An arginine on one helix of the molybdopterin synthase sulfur carrier subunit from Marichromatium sat right beside a glutamate, putting opposite charges in the middle of a binding site. The starting binder, an antibody Fv, reached that arginine with both chains. All structures and binding effects described here were computed, and would need experiments to confirm them.

Target: MIHVRYFASLRERIGHDEEHIELPAGVDTLGALVTHLSARGAPWREALAATPRLMMARNQTLARAETEISDGDEIGLFPPVTGG

Starting Fv: VH: QVQLVQSGAEVKKPGASVKVSCKASGYSLYGSTISWVRQAPGQGIEWMGWIIEVVNATNYAQKVQGRVTMTTDRSTSTAYMDLRSLRSDDTAVYYCARQSYEYDGDDDELTSKLVWGQGTTVTVSS VL: DVVMTQSPLSLPVTLGQPASISCRSSQSLLDPNGKNYLNWFQQRPGQSPRRLIYKASNRDSGVPDRFSGSGSGTDFTLKISRVEAEDVGFYYCMQELQDPITFGGGTKVEIK

Predicted structure:
Amino acid sequence: MIHVRYFASLRERIGHDEEHIELPAGVDTLGALVTHLSARGAPWREALAATPRLMMARNQTLARAETEISDGDEIGLFPPVTGG
Amino acid sequence: QVQLVQSGAEVKKPGASVKVSCKASGYSLYGSTISWVRQAPGQGIEWMGWIIEVVNATNYAQKVQGRVTMTTDRSTSTAYMDLRSLRSDDTAVYYCARQSYEYDGDDDELTSKLVWGQGTTVTVSS
Amino acid sequence: DVVMTQSPLSLPVTLGQPASISCRSSQSLLDPNGKNYLNWFQQRPGQSPRRLIYKASNRDSGVPDRFSGSGSGTDFTLKISRVEAEDVGFYYCMQELQDPITFGGGTKVEIK
């Protein structure tokens, strides 16, 4: 299982601050995880689409859509929170 | 304002492919979800899939899974739907729709704007 | 999949009179924040669909105030307070709470 945490306006839109997910087959990157979450339905799709510069962290380190994920990882998803 | 202009009508034989374009006028697809639906003659509306441009995510209807690819081209503000291995029951008018999102002030209430293309008739006959 | 059932399938109306279309979903369309992910679309003859109502009761931009949506959970209604000639066409409800996105079968509105 992975542990996913949502922050700021993304958390408010989704209505959850965290969840544990068993990784489906083929969900082995952060980008694939975002696709999986978006495919749940409009609440998730809208929240993620409305965050065009979606920030991601793996185990408290900023990461990219191509970053591989595995069981035991802690994932953070959040909007940009800092200006320049 | 956003208008969507789709490519022209297509007549295809079974087994061929069709690629329908959907061009947004004026500005980028940034922050958009592009949905594709179709409507067979005399029938209701059937969802085919969507693509979220900013995260490059797609989801396709099971009936067309494996035969459809939806893409966007940010430089031309154009979305594409490529449907392969065409059958006679793919005969329909295909519509794209662009959904963009904005929050309404301090309540963080998410609203969306939705604009439709004019439709593209695809006829599949032997 | 969420099944969407509309009634009536055909709705002959008199100009200037109210009209009402019902939509029932096989599952609740409420999300955890209490929002209903139910939309209403209009399709005039020969035209693309047009969204009238989103999240059950919100009128889309440019939609006349004679259109209103109501309902929650599994039962939803679209009302036209005074039917005009331009309101002829098909009306569809659609849910997007969960994929796959599904539409009702449609209601044909025509002037009798």

Numbering is sequential along each chain. Binder residues are marked heavy or light, and unmarked residues, such as that R45 and E46 pair, belong to the target. Each mutant was built on the baseline, the best design up to that point.

## Heavy Y30S/light D99F

Heavy Y30 rested on P52. Light D99 touched A39, shared a backbone hydrogen bond with R40 and formed a salt bridge with R45. The mutant was predicted to underperform the baseline badly. It could not be placed reliably on the target, so losing the salt bridge was only one possible cause.

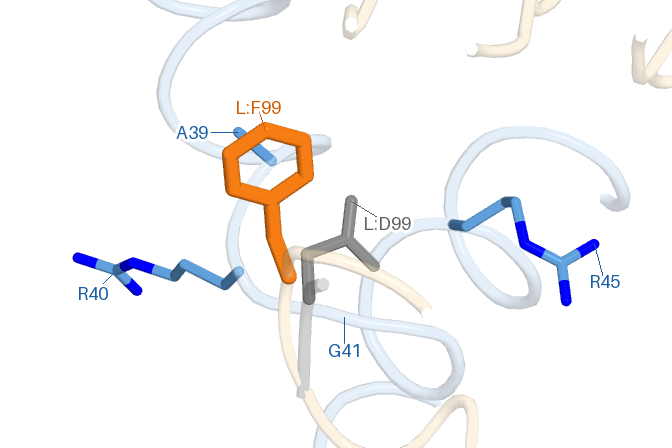
Light D99F near A39, R40, G41 and R45, with the old side chain gray, the new one orange and target residues blue. Only one of the repeated predictions is pictured each time, with dashes for its possible hydrogen bonds; the text counts only contacts that most of the models share.

## Heavy V54K/E109D

Heavy V54, in CDR-H2, lay against P52, while heavy E109 had no lasting contact. Together the substitutions raised predicted affinity, and both entered the baseline. The lysine kept P52 and hydrogen-bonded to the backbone of A49 and T51, probably because its amine suited the exposed carbonyls at a helix end. Elsewhere, light P32 gained G15 and H16, and heavy Y30 left P52.

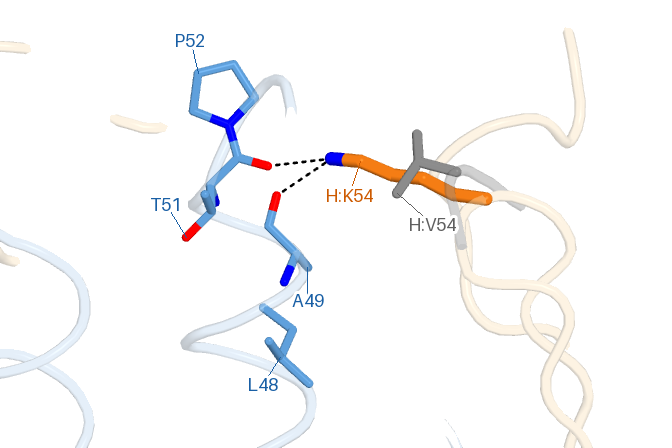
Heavy V54K beside L48, A49, T51 and P52.

## Light Y37R/D99G

Light Y37 covered A42 and P43, and light D99 paired with R45. Set against the baseline, this mutant's computed binding was far inferior. Glycine kept the backbone bond to R40 but lost the salt bridge. Light R37 left A42 and paired with E46, which lost its bridge to light K55. The net loss of a charge pair may explain the drop.

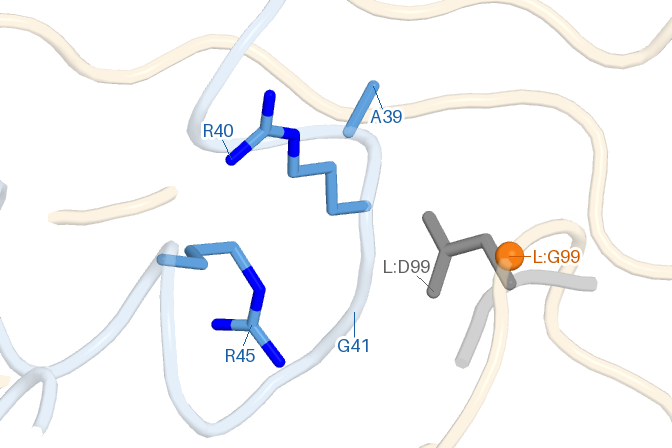
Light D99G with A39, R40, G41 and R45.

## Heavy L110S/light E96A

Heavy L110 leaned on E46 and A50. Light E96 touched A42 and bonded to its backbone, close to the like-charged E46. This mutant was expected to bind more weakly than the baseline. Serine made no stable contact, and alanine kept only the backbone bond. Removing a repulsion might have helped, but the acid perhaps also complemented R45, its partner in the starting design.

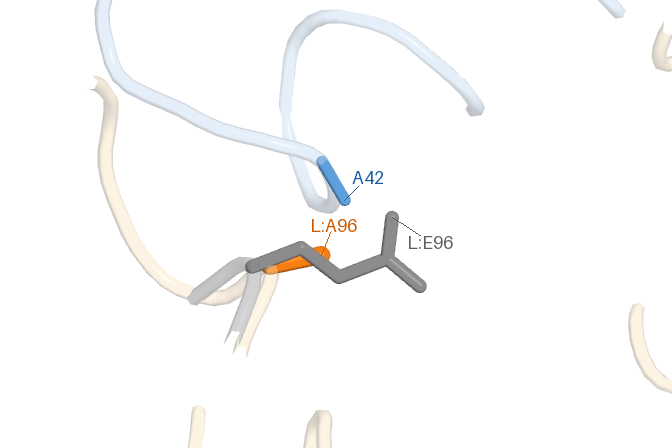
Light E96A next to A42.

## Heavy Y101R/light D99R

Heavy Y101 lay across E46 and A49, while light D99 held R45. By prediction, the mutant bound far less avidly than the baseline. No dependable pose emerged, though putting a positive charge opposite R45 would plausibly turn attraction into repulsion.

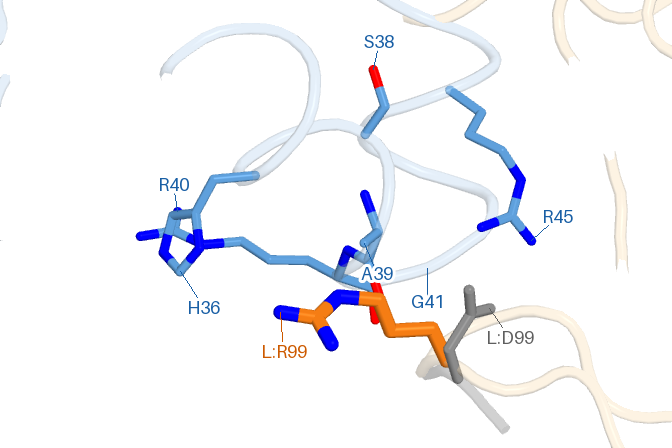
Light D99R laid onto the earlier design's pose, near A39, R40 and R45.

## Heavy W50Q/light N33D

Heavy W50 spanned S38, A39 and R45, and light N33 hydrogen-bonded to the backbone of E12 and R13. As modelled, the mutant bound much less strongly than the baseline. Its position on the target was uncertain. Either losing the broad indole surface or swapping a hydrogen-bond donor for an acid could have been responsible.

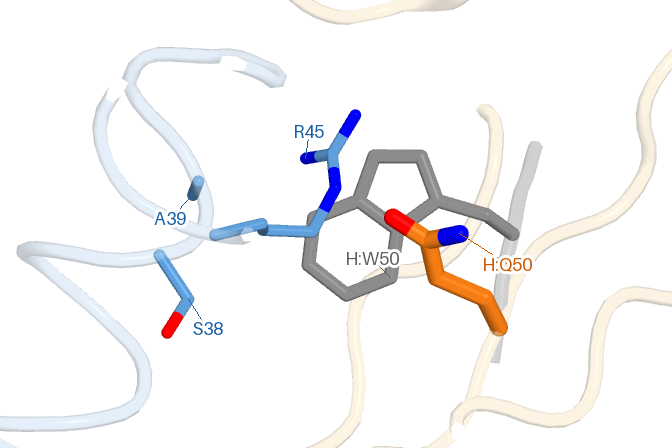
Heavy W50Q with S38, A39 and R45.

## Heavy L110N/light E96R

Heavy L110 contacted E46 and A50, and light E96 sat on A42. This mutant was predicted to fall far short of the baseline. Asparagine lost the leucine's contacts. Light R96 kept A42 and bridged to E46, but came close to R45, and the light K55 bridge disappeared. It seemed to trade one salt bridge for another while adding repulsion.

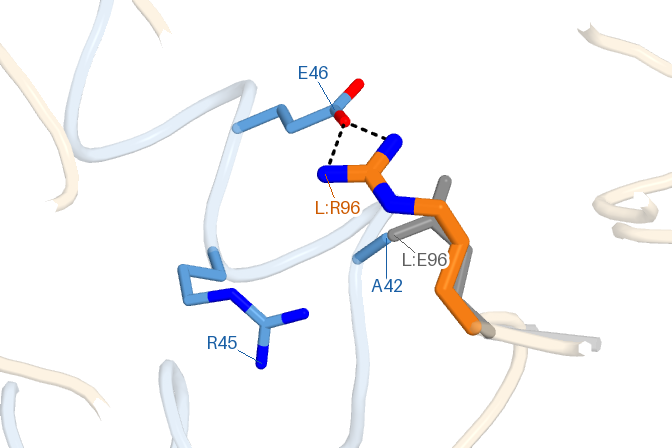
Light E96R among A42, R45 and E46.

## Heavy T58P/light E96Y

Heavy T58 only grazed T35, while light E96 met A42 near E46. These substitutions lowered computed affinity. Proline still grazed T35, and tyrosine kept both A42 interactions. Neighboring contacts shifted, however: heavy I52, A57 and N59 each lost one, while heavy W50, K54 and V55 each gained one. A proline-driven rearrangement or the missing acid might have caused the decline.

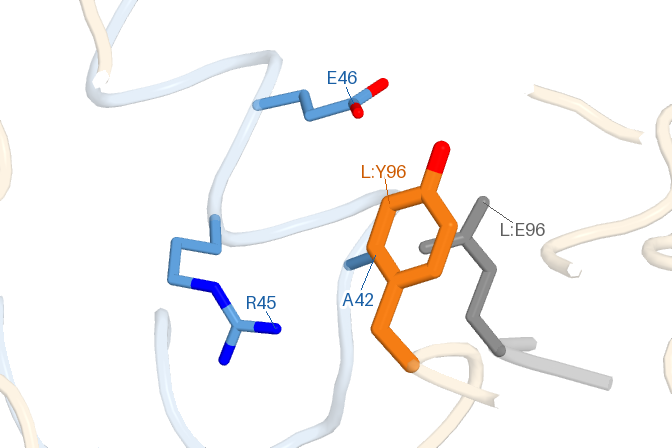
Light E96Y near A42, R45 and E46.

## Heavy Y103F/light L97I

Heavy Y103 brushed R13, and light L97 rested on P43. Compared with the baseline, predicted binding was about the same. Phenylalanine settled against R13 and A50, and isoleucine kept P43. Both conservative changes appeared tolerable, although the added packing brought no clear benefit.

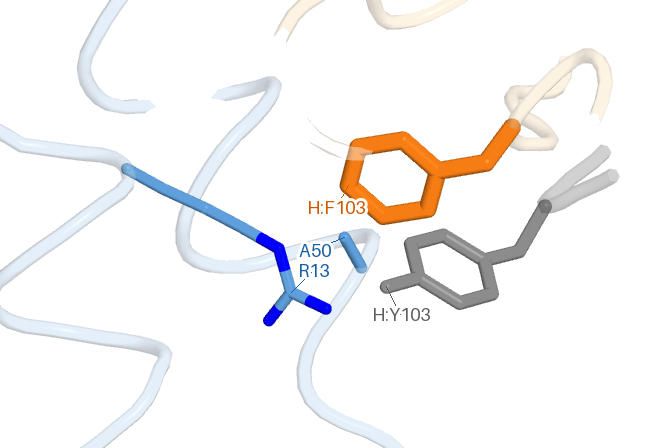
Heavy Y103F beside R13 and A50.

## Heavy L110D/light L97I

The two leucines touched different spots, heavy L110 at E46 and A50 and light L97 at P43. The mutant was expected to bind on par with the baseline. Isoleucine again kept P43, aspartate made no persistent contact, and the heavy D106 backbone gained a bond to R13. Heavy L110 therefore looked dispensable, which pointed toward light E96 in the earlier losses involving both.

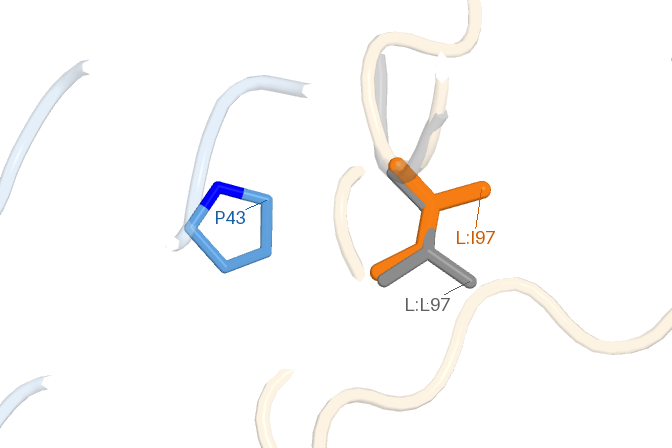
Light L97I next to P43.

## Light Y37W/L97R

Light Y37 and light L97 both met P43, with the tyrosine also covering A42. The prediction was that this mutant would bind much as before. Tryptophan kept those contacts and reached E46, while arginine only skimmed R40 through P43. The larger ring may have offset the lost leucine packing.

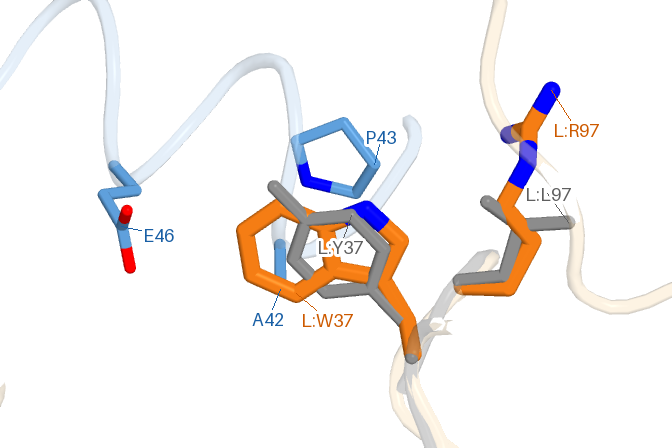
Light Y37W/L97R with A42, P43 and E46.

## Light K55R/D99N

Light K55 formed a salt bridge with E46, as light D99 did with R45. In the model, the mutant bound less strongly than the baseline. Arginine preserved the E46 bridge. Asparagine kept A39 and R40, even adding a hydrogen bond to the A39 backbone, but lost the R45 bridge. Because asparagine is nearly the same shape as aspartate, this suggested that the charge itself mattered.

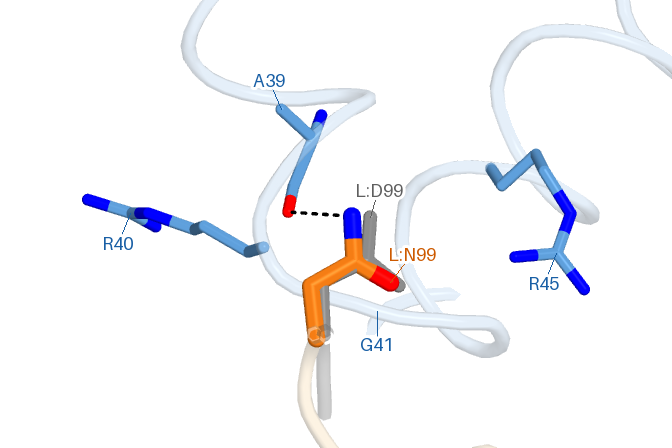
Light D99N near A39, R40, G41 and R45.

## Heavy Y103F/L110F

In CDR-H3, heavy Y103 lightly touched R13, and heavy L110 lay on E46 and A50. This mutant was predicted to roughly match the baseline. Both new rings contacted R13 and A50, and heavy F110 retained E46. The extra contacts did not explain the unchanged result.

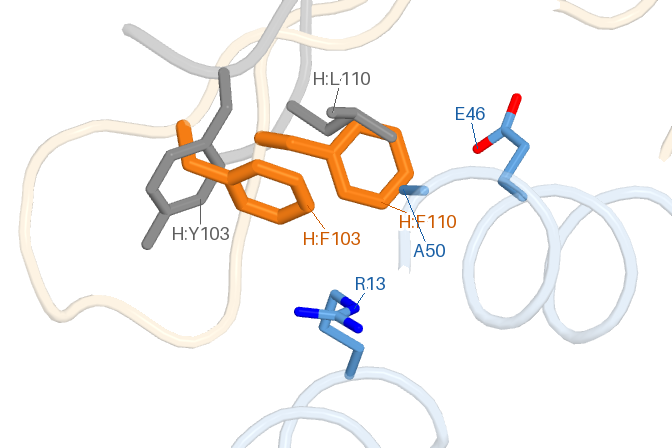
Heavy Y103F/L110F with R13, E46 and A50.

## Heavy V55L/light E96D

Heavy V55 touched V34, and light E96 held A42. The pair raised predicted affinity and was carried into the baseline. Leucine reached L48 as well as V34, while aspartate kept the charge and the A42 contacts, still near E46. Heavy Q99 gained a hydrogen bond to E46. Fuller hydrophobic packing was a plausible reason, though neither substitution was tested alone.

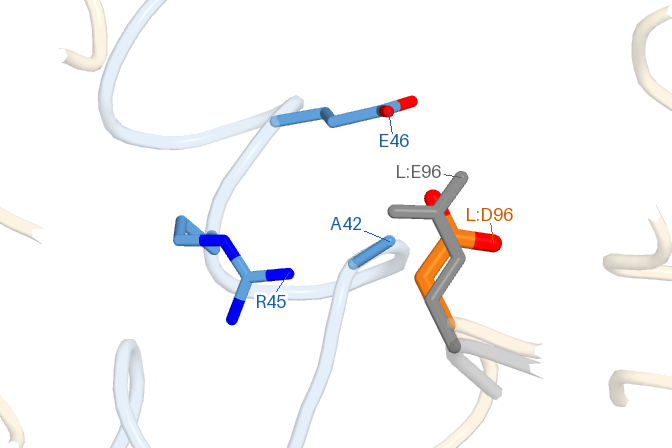
Light E96D beside A42, R45 and E46.

## Heavy D108K/light D99Y

Heavy D108 skirted E12 and R13, while light D99 still paired with R45. Against the new baseline, computed binding was greatly inferior. Lysine found no stable partner. Tyrosine spread over A39, R40, G41 and R45 and hydrogen-bonded to R45, as heavy T33 and Q99 now did too. These neutral partners apparently could not replace a salt bridge, though bonds lost at E46 and S9 may also have counted.

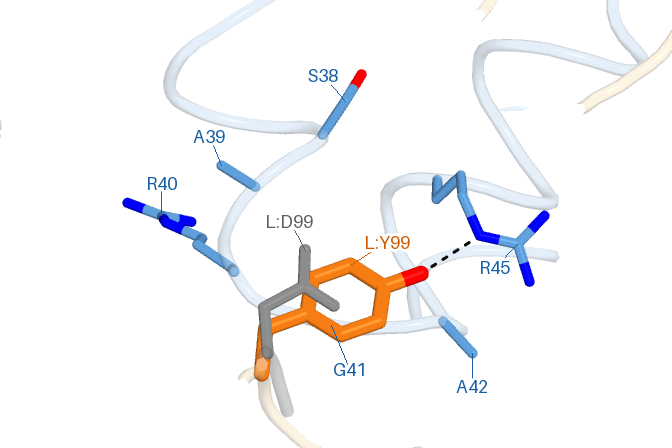
Light D99Y among S38, A39, R40, G41, A42 and R45.

## Heavy K54I/Y103W

Heavy K54 bonded to the backbone of A49 and T51. In this baseline, heavy Y103 hydrogen-bonded to S9 and nestled against R13, A50, T51 and P52. The mutant was expected to show much weaker binding. Isoleucine, whose side chain cannot donate hydrogen bonds, scarcely reached A49 and T51. Tryptophan only brushed R13, perhaps being too bulky for the tyrosine's place.

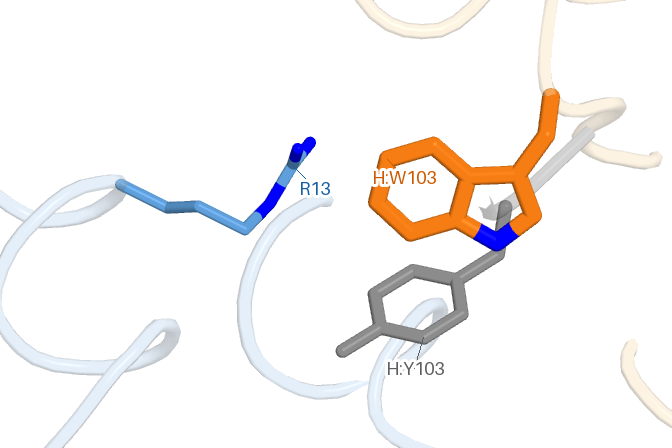
Heavy Y103W near R13, with the old binder laid onto the new pose.

## Heavy K54V/Y103L

The same two residues changed again, with heavy K54 starting from its bonds to A49 and T51 and heavy Y103 from its seat between S9 and P52. The mutant was modelled as binding far less avidly than the baseline. Both replacements touched only P52. Lost hydrogen bonds and ring packing probably contributed, but their shares could not be separated.

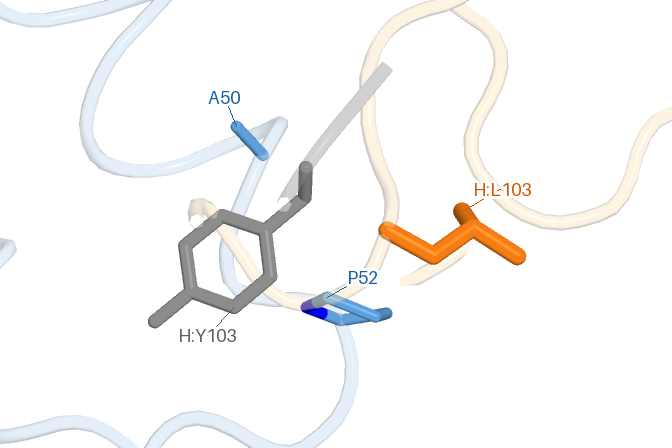
Heavy Y103L near A50 and P52, with the old binder laid onto the new pose.

## What the target favored

The best design carried heavy V54K/V55L/E109D and light E96D. It was predicted to bind far better than the starting Fv, with a confidently modelled interface.

Final Fv: VH: QVQLVQSGAEVKKPGASVKVSCKASGYSLYGSTISWVRQAPGQGIEWMGWIIEKLNATNYAQKVQGRVTMTTDRSTSTAYMDLRSLRSDDTAVYYCARQSYEYDGDDDDLTSKLVWGQGTTVTVSS VL: DVVMTQSPLSLPVTLGQPASISCRSSQSLLDPNGKNYLNWFQQRPGQSPRRLIYKASNRDSGVPDRFSGSGSGTDFTLKISRVEAEDVGFYYCMQDLQDPITFGGGTKVEIK

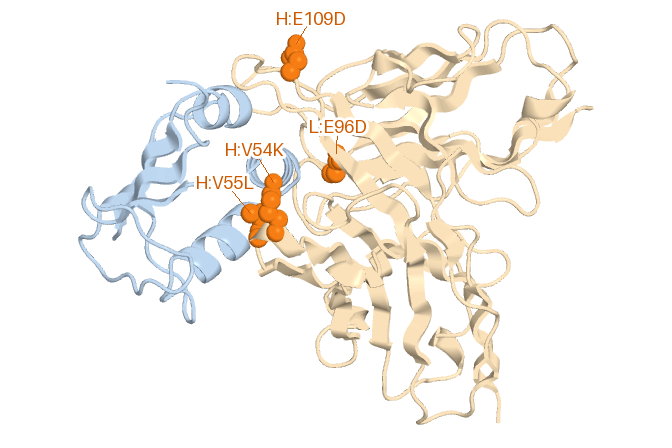
The final complex, with the target pale blue, the binder pale orange and side chains that differ from the start as orange spheres.

Above all, the predictions favored matching the central charges, with aspartate at light 99 for R45, a basic residue at light 55 for E46, and an acid at light 96. Around these, they favored lysine at heavy 54 for the backbone of A49 and T51, and leucine at heavy 55 for V34 and L48. Aromatic rings at heavy 50, 101 and 103 and light 37 supplied broad packing, and light N33 bonded to the backbone of E12 and R13. Heavy 110 and light 97 appeared more forgiving.

The predictions argued against removing either light-chain acid, placing positive charge near R45, or giving up the heavy K54 and Y103 hydrogen bonds for hydrophobic replacements. Since every mutant carried two substitutions, these preferences for individual positions remained inferences.